# Shaping a minibinder against a Solibacillus ATP-binding protein

Our target is an ATP-binding protein from Solibacillus, possibly just one domain of it: MKRMVLFTIGPTHSGKSSFARKLEQELEQVVVLDQDLQAEFLNAHYEKLVPQTGPNLLKFMLSETLLRYAIEKTAYHLILCNSNIYLAPRQQLLERFFPSEQFVRVFVYFDVPEATLLARIEQTLRDTKLFRDPNFTYEELLQSQLPQIDPPFSDEADYLLTVNGMTNFKQLIEEINEIIQKECSL

Our starting design is a 65-residue minibinder: FSFTSEELKEIEENYAEVIAKAIKKIKEKKMNKEEKIKIVREVIEELYSKGVFNLDFEDFRFLLE

Backbone model:
Amino acid sequence: MKRMVLFTIGPTHSGKSSFARKLEQELEQVVVLDQDLQAEFLNAHYEKLVPQTGPNLLKFMLSETLLRYAIEKTAYHLILCNSNIYLAPRQQLLERFFPSEQFVRVFVYFDVPEATLLARIEQTLRDTKLFRDPNFTYEELLQSQLPQIDPPFSDEADYLLTVNGMTNFKQLIEEINEIIQKECSL
Amino acid sequence: FSFTSEELKEIEENYAEVIAKAIKKIKEKKMNKEEKIKIVREVIEELYSKGVFNLDFEDFRFLLE
Repeated sequence: MKRMVLFTIGPTHSGKSSFARKLEQELEQVVVLDQDLQAEFLNAHYEKLVPQTGPNLLKFMLSETLLRYAIEKTAYHLILCNSNIYLAPRQQLLERFFPSEQFVRVFVYFDVPEATLLARIEQTLRDTKLFRDPNFTYEELLQSQLPQIDPPFSDEADYLLTVNGMTNFKQLIEEINEIIQKECSL
Repeated sequence: FSFTSEELKEIEENYAEVIAKAIKKIKEKKMNKEEKIKIVREVIEELYSKGVFNLDFEDFRFLLE
């Protein structure tokens, strides 16, 4: 029996975390591995251990430990909630951790217009501990991400679902549940 | 699931090597901001190829300065 792995793909404020959280709430057999929550957890509660500059070794160790445990010790369907905007990194994650013999590979691409993303950033009240640098902003992150996005090709995964700012998450979750029932039925 | 001392040392050496090459390239070519953003992407891609995942643009923002 195969498991599903789902990559969210998109820039900051595109709705990836909100979608992933909703999917986990609706489907008991799903676990979200959210990179932003991992970073926020470390920065908020273990700031003394987080490197101030240079490589964030602690974040890497936490993230890989959680992923390996979820793969090796559980049977959950997994959501990698991250920007995942670069082609080669997506391919390397799939090849290293998610062999097609064991995983149905699903991409959800958040193709949200820049104006919508900027409006969401202005309206956000998130007091985030995401950034180690207090002077770094979501606007700066967005401007760095947008020109670098590799929109996923349909053949990078078994399924590619595209979301814009108007997409109804309820219908998207139903479609994902149908994929699970079809490909990963117990 | 633990990391060995050898694994941690290799990861730190890969970081140092990749970052040093990026800084040298930026300085020698007098890169502008758009070119530096592309270098940050290249750093991330190279580190992923060396097995270092869960990297964010913000981790390498210092390359833009």

Every structure and binding outcome here comes from computation, not experiment.

The binder's first helix lies against target Pro55, Leu57, Phe60 and Met61. Its second crosses target Tyr86 and Pro89, the following loop reaches target Leu93 and Phe97, and its third helix meets target Phe136 and Leu141. Each candidate is compared with the working design, the best so far. Substituted residues are always the binder's, and their partners the target's.

## Candidate 1

Loop residue Leu55 grazes target Gln35. Does Leu55Phe enhance binding?

No, predicted binding is essentially unaltered, so we keep the leucine. The ring reaches target Pro55 and Phe60, but gains and losses elsewhere may cancel any benefit.

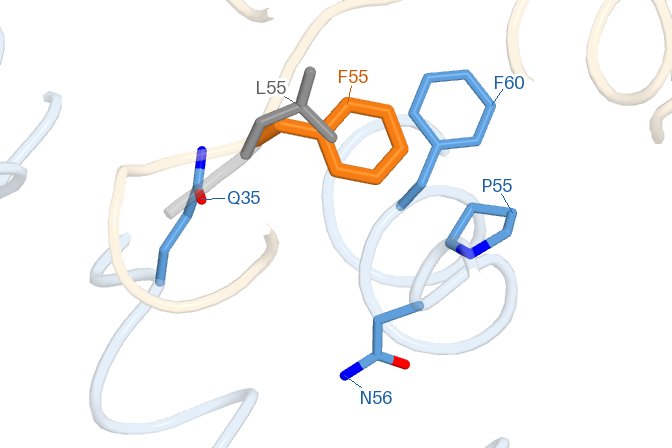
Leu55Phe near target Gln35, Pro55 and Phe60, with the old side chain gray, the new one orange and target residues blue. Here and below, any dashes link polar atoms that lie close in one sampled model; the text follows the consensus of the predictions, so the two can differ.

## Candidate 2

Arg41, in helix 2, pairs with target Asp150. In helix 3, Glu58 touches target Phe131 and Phe136, and Arg61 pairs with Asp133 and Glu140. What would you expect from Arg41Tyr + Glu58His + Arg61Tyr?

Probably weaker binding. Tyr41 hydrogen-bonds to target Ser144 and His58 keeps its neighbours, but both arginines' salt bridges vanish, a plausible cost.

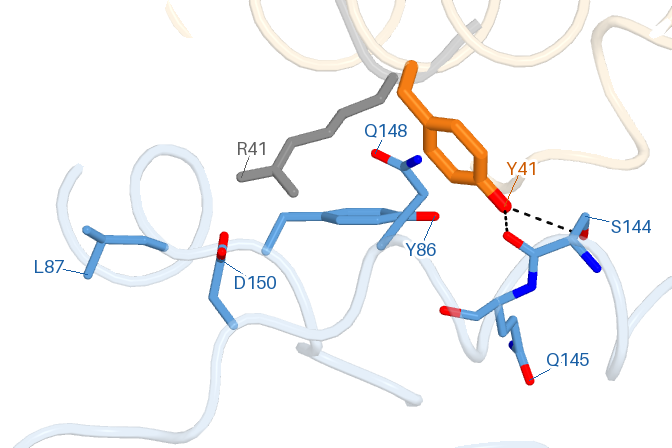
Arg41Tyr near target Tyr86, Ser144 and Asp150.

## Candidate 3

Ser49's backbone hydrogen-bonds to target Gln92, Phe57 rests on target Phe136, Leu141 and Ser144, and Leu64 has no steady partner. How does Ser49Tyr + Phe57Gln + Leu64Glu affect the bound state?

It is predicted to be greatly destabilised, with no reliable placement. Losing Phe57's hydrophobic contact is one suspect among three substitutions.

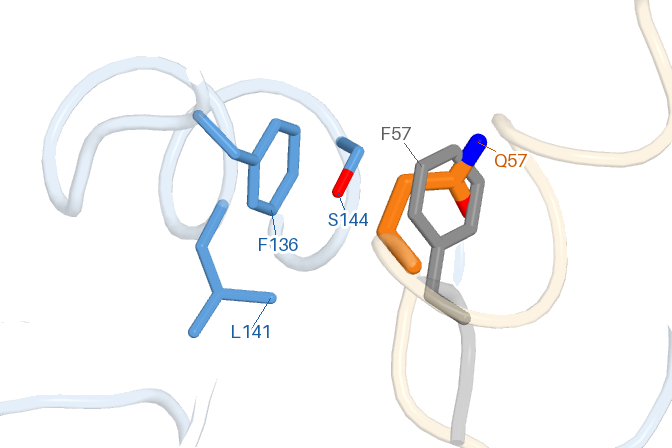
Phe57Gln near target Phe136, Leu141 and Ser144.

## Candidate 4

Consider that same phenylalanine in helix 3, alone. Could Phe57Lys weaken the interaction?

Yes, it likely weakens it severely, and no convincing complex emerges. The patch around target Phe136 and Leu141 presumably suits a nonpolar ring far better than a charge.

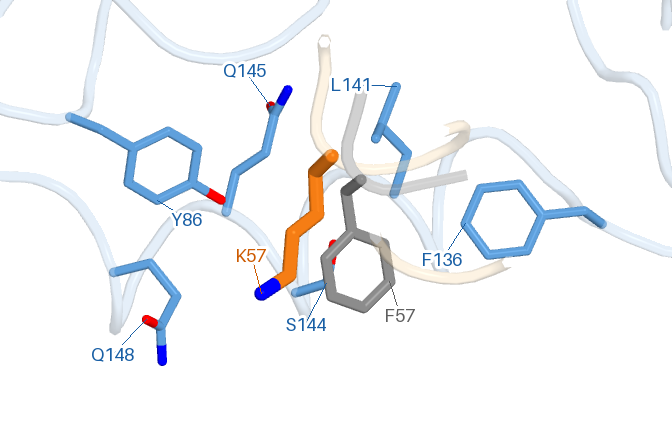
Phe57Lys near target Phe136 and Leu141.

## Candidate 5

Tyr48, in helix 2, covers target Pro89 and Leu93. Loop residue Asp56 brushes target Gln35 and Lys59, while Glu58 meets Phe131 and Phe136. Is Tyr48Val + Asp56Arg + Glu58Lys a downgrade?

Yes, a predicted downgrade. Both new positive charges pair with target Asp36, but Arg56 sits near target Lys59 and Val48 loses Leu93. Repulsion and lost packing may outweigh the gains.

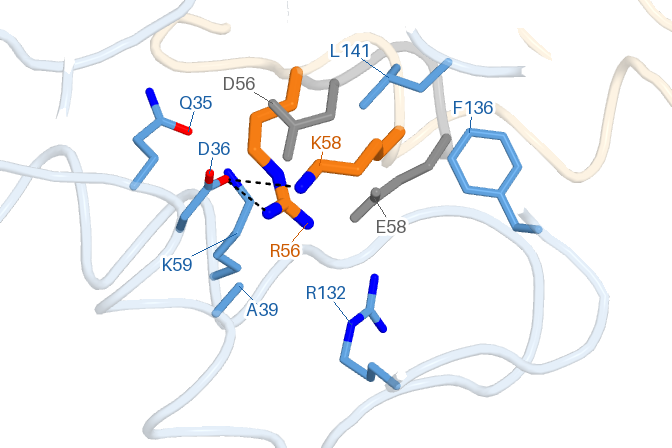
Asp56Arg + Glu58Lys near target Asp36, Lys59 and Phe136.

## Candidate 6

Ile37, in helix 2, touches target Ser144 and Gln148, Arg41 pairs with Asp150, and Asp56 skims Gln35 and Lys59. Does the binder do better with Ile37His + Arg41Asn + Asp56Leu?

No, it is predicted to bind far worse, and its position becomes uncertain. Removing the charge facing target Asp150 may contribute.

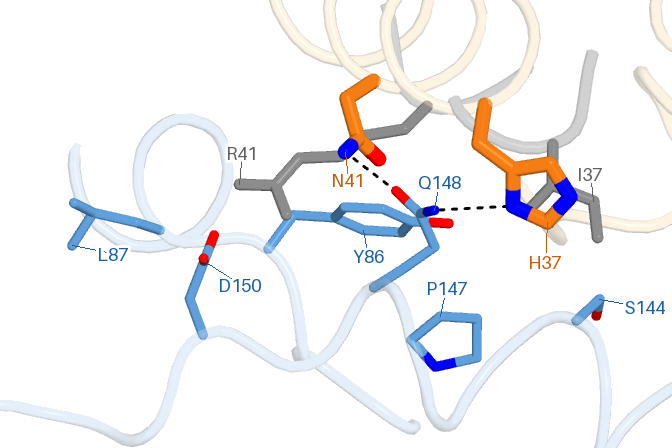
Ile37His + Arg41Asn near target Ser144, Gln148 and Asp150.

## Candidate 7

Asp56 still makes only glancing contact with target Gln35 and Lys59. Does Asp56Glu enhance binding?

Yes, it enhances predicted binding and becomes the working design. The extra methylene apparently lets the carboxylate reach target Ser83, hydrogen-bonding to both its side chain and backbone.

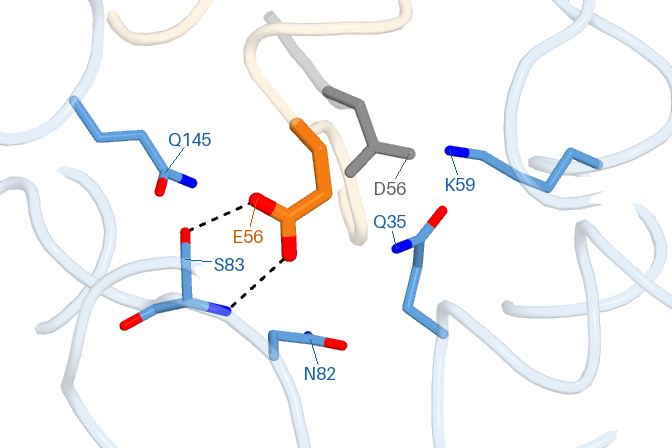
Asp56Glu near target Gln35, Lys59 and Ser83.

## Candidate 8

Terminal Phe1 lies on target Arg68, Tyr69, Glu72 and Lys73, while Arg41 and Arg61 hold their salt bridges. What should Phe1Leu + Arg41Leu + Arg61Leu do to binding?

Probably weaken it greatly. Leu1 touches only target Arg68 and Tyr69. Leu41 and Leu61 keep some packing but cannot pair with acids, which may explain part of the loss.

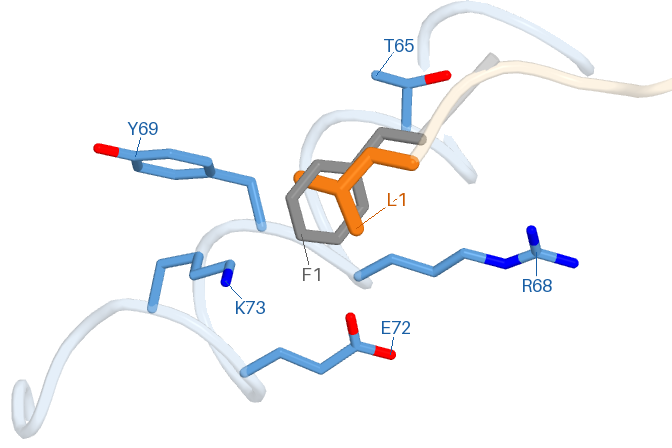
Phe1Leu near target Arg68, Tyr69, Glu72 and Lys73.

## Candidate 9

Phe1 and Arg41 sit as before, and Tyr15, in helix 1, touches target Pro55 and Leu57. How would you characterise the bound state with Phe1Leu + Tyr15Leu + Arg41Lys?

It is predicted to be stabilised, and we carry all three forward. Leu1 keeps the ring's partners, Leu15 stays on target Pro55, and Lys41 preserves the Asp150 salt bridge and the hydrogen bond to Gln148's backbone. Binder Ile19 also reaches Pro55, but no single substitution can claim the gain.

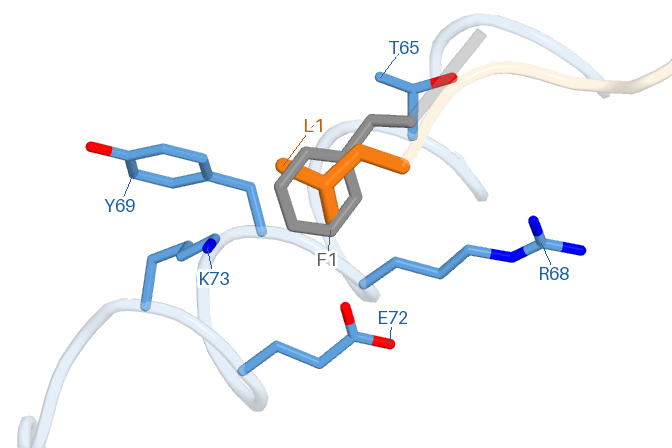
Phe1Leu beside target Arg68, Tyr69, Glu72 and Lys73.

## Candidate 10

Phe3, in the opening loop, nestles against target Phe60, Met61 and Glu64. Could Phe3Met weaken the interaction?

Unlikely; it should stay similar, and Phe3 remains. Methionine keeps the same partners, suggesting that nonpolar bulk suffices here.

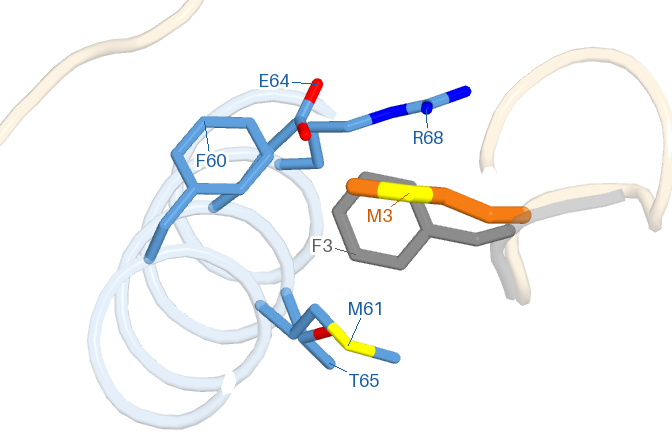
Phe3Met near target Phe60, Met61 and Glu64.

## Candidate 11

In helix 3, Phe57 meets target Phe136 and Leu141, Arg61 pairs with Asp133 and Glu140, and Phe62 covers Gly54 and Pro55. Should we consider Phe57Trp + Arg61Asn + Phe62His a downgrade?

Yes, a large predicted downgrade, without a trustworthy arrangement. Tryptophan may be too bulky or histidine too polar, but we cannot separate them.

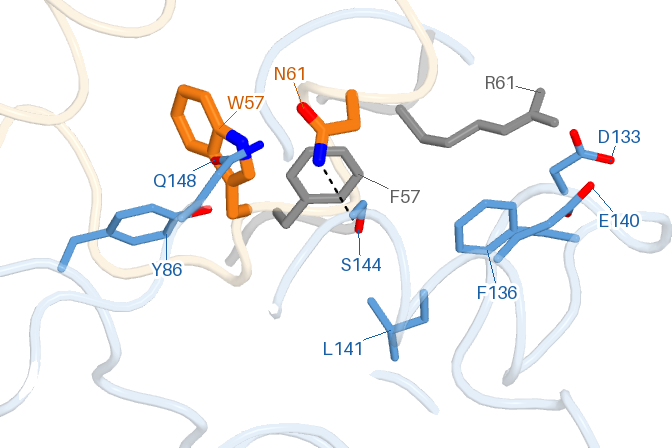
Phe57Trp + Arg61Asn near target Asp133, Phe136 and Leu141.

## Candidate 12

Leu1 lies on the target helix bearing Tyr69, Asp59 in helix 3 pairs with target Lys59, and Phe62 covers Pro55. Is binding better with Leu1Gly + Asp59Asn + Phe62Ala?

No, it is predicted to be much worse, with no dependable docking. Stripping two hydrophobic side chains and a charge together plausibly removes too much.

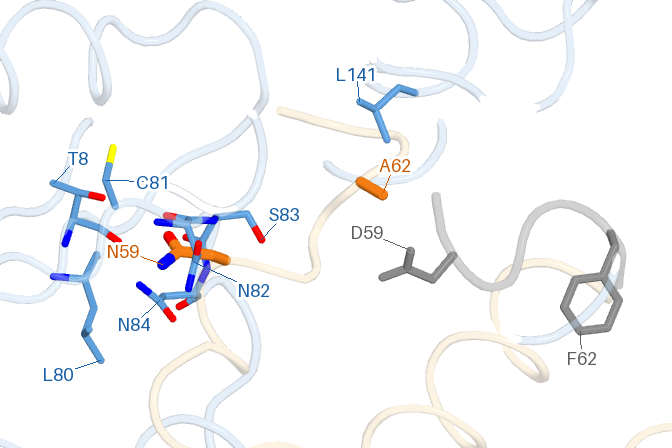
Asp59Asn + Phe62Ala, laid onto the earlier design's pose, with target Asn82, Ser83 and Leu141.

## Candidate 13

Leu1 and Phe62 keep those contacts, and Leu55 grazes target Gln35. Does Leu1Glu + Leu55Gln + Phe62Tyr enhance binding?

No, it sharply reduces predicted binding and leaves the placement unresolved. Each substitution adds polarity, perhaps at the expense of hydrophobic packing.

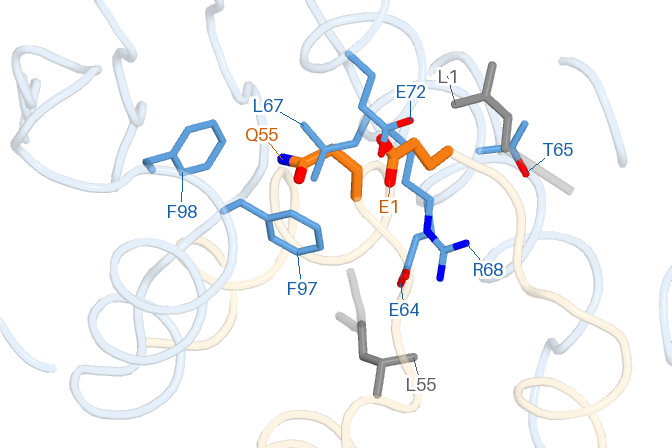
Leu1Glu + Leu55Gln, laid onto the earlier design's pose, with target Glu64, Arg68 and Phe97.

## Candidate 14

Tyr48 touches target Pro89, Gln92 and Leu93, Glu56 hydrogen-bonds to Ser83, and Leu64 brushes Glu140. What do you expect of Tyr48Met + Glu56Arg + Leu64Ile?

Probably much weaker binding. Met48 loses target Gln92, and Ile64 has no steady contact. Arg56 trades Ser83 for target Asp36 and approaches target Lys59, likely undoing glutamate's benefit.

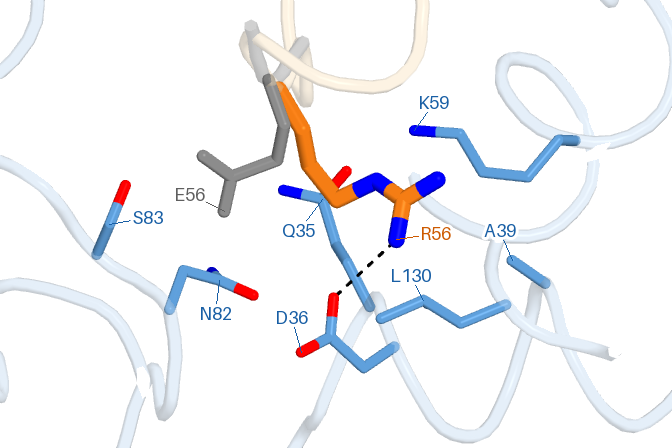
Glu56Arg near target Asp36, Lys59 and Ser83.

## Candidate 15

Leu1 and Tyr48 sit as before, while Leu8, in helix 1, touches target Met61. What is the impact of Leu1Tyr + Leu8Ile + Tyr48Ser on the bound state?

It is predicted to be about unaltered, so the working design stands. Tyr1 and Ile8 keep most contacts, and Ser48's hydrogen bond to target Gln92 may offset losing Leu93.

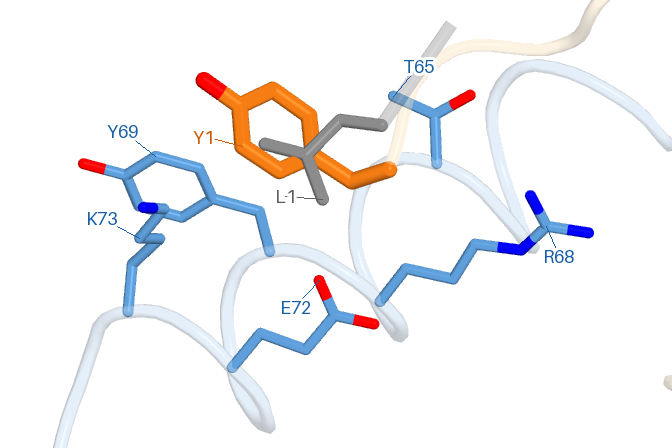
Leu1Tyr near target Arg68, Tyr69 and Lys73.

## Candidate 16

Ile11, in helix 1, touches target Phe60, Ile37 meets Ser144 and Gln148, and Arg61 pairs with Asp133 and Glu140. Could Ile11Leu + Ile37Arg + Arg61Ser weaken the interaction?

Unlikely; it should strengthen it, and this becomes the working design. Leu11 shifts to target Leu57, and Arg37 reaches Gln143 and hydrogen-bonds to Ser144, a possible source of the gain. Ser61 keeps only target Phe136, so those salt bridges appear dispensable here.

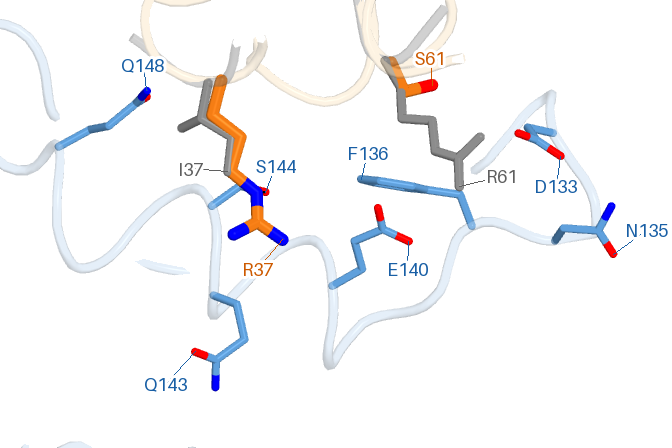
Ile37Arg + Arg61Ser near target Phe136, Gln143 and Ser144.

## Candidate 17

Leu15 touches target Pro55 and Phe60, Glu45 in helix 2 rests on Pro89 near the like-charged Asp150, and Phe57 meets Phe136 and Leu141. Is Leu15Gln + Glu45Arg + Phe57Leu a downgrade?

Yes, a steep one by prediction. Gln15 keeps its partners, but Arg45 scarcely reaches the target and Leu57 loses target Phe136. That missing aromatic contact may matter.

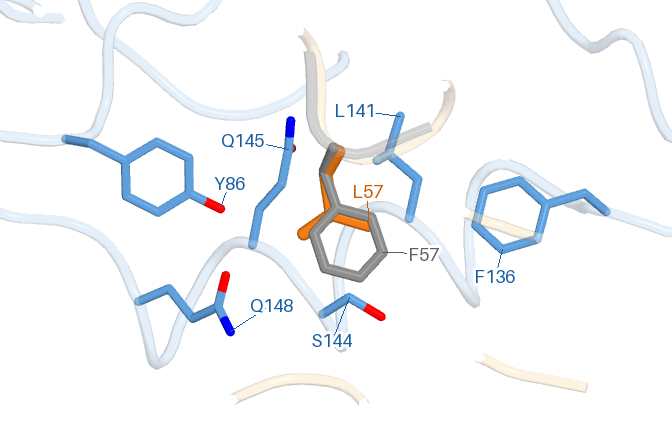
Phe57Leu near target Phe136, Leu141 and Gln145.

## Candidate 18

Leu8 touches target Leu57 and Met61, Ile19 meets Pro55, and binder Phe60, in helix 3, lies against target Phe60. Does Leu8Val + Ile19Val + Phe60Tyr improve binding?

No, predicted binding is worse. Val19 keeps target Pro55, but Val8 only brushes Met61 and Tyr60 leaves target Phe60. Looser hydrophobic packing is a likely reason.

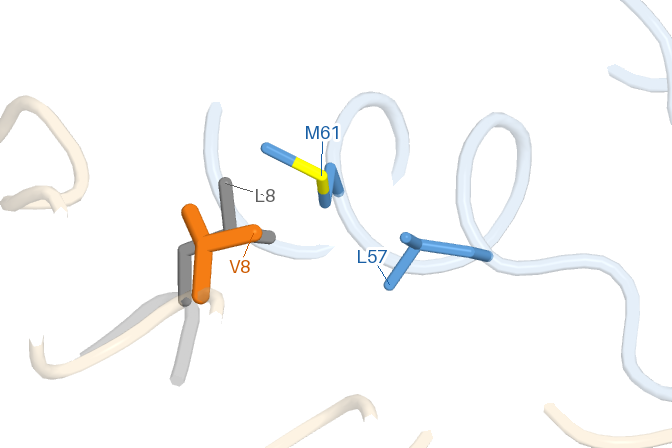
Leu8Val near target Leu57 and Met61.

## What this target wants

The best design is candidate 16, predicted to bind far better than the start. It carries Phe1Leu + Ile11Leu + Tyr15Leu + Ile37Arg + Arg41Lys + Asp56Glu + Arg61Ser: LSFTSEELKELEENLAEVIAKAIKKIKEKKMNKEEKRKIVKEVIEELYSKGVFNLEFEDFSFLLE

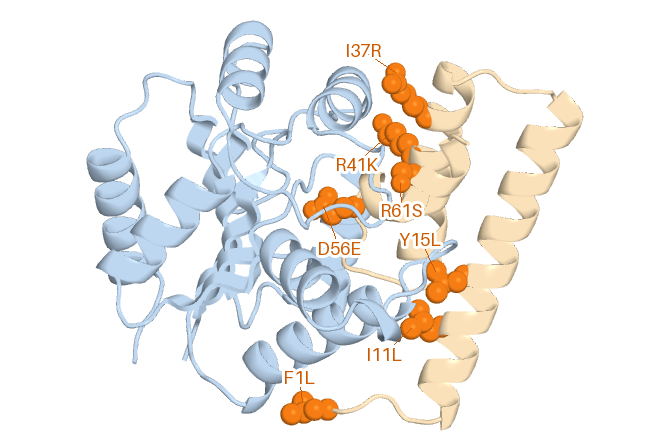
The final complex, with the target pale blue, the binder pale orange and side chains that differ from the start as orange spheres.

The predictions favor phenylalanine at binder position 57, against target Phe136 and Leu141, and glutamate at 56, reaching target Ser83. These positions have the clearest evidence, from single substitutions. Combined substitutions suggest keeping a positive charge at 41 for target Asp150, arginine at 37 near target Ser144, and phenylalanine at 62 over target Pro55.

The modelled interface also rests on hydrophobic side chains at binder positions 1, 3, 8, 11, 15 and 19, and on binder Phe53, never varied, against target Leu93 and Phe97. Positions 3, 48, 55 and 61 appear to allow some latitude.

The predictions argue against lysine at 57 and, less directly, against arginine at 56, an uncharged residue at 41, and making several hydrophobic contacts smaller or more polar at once.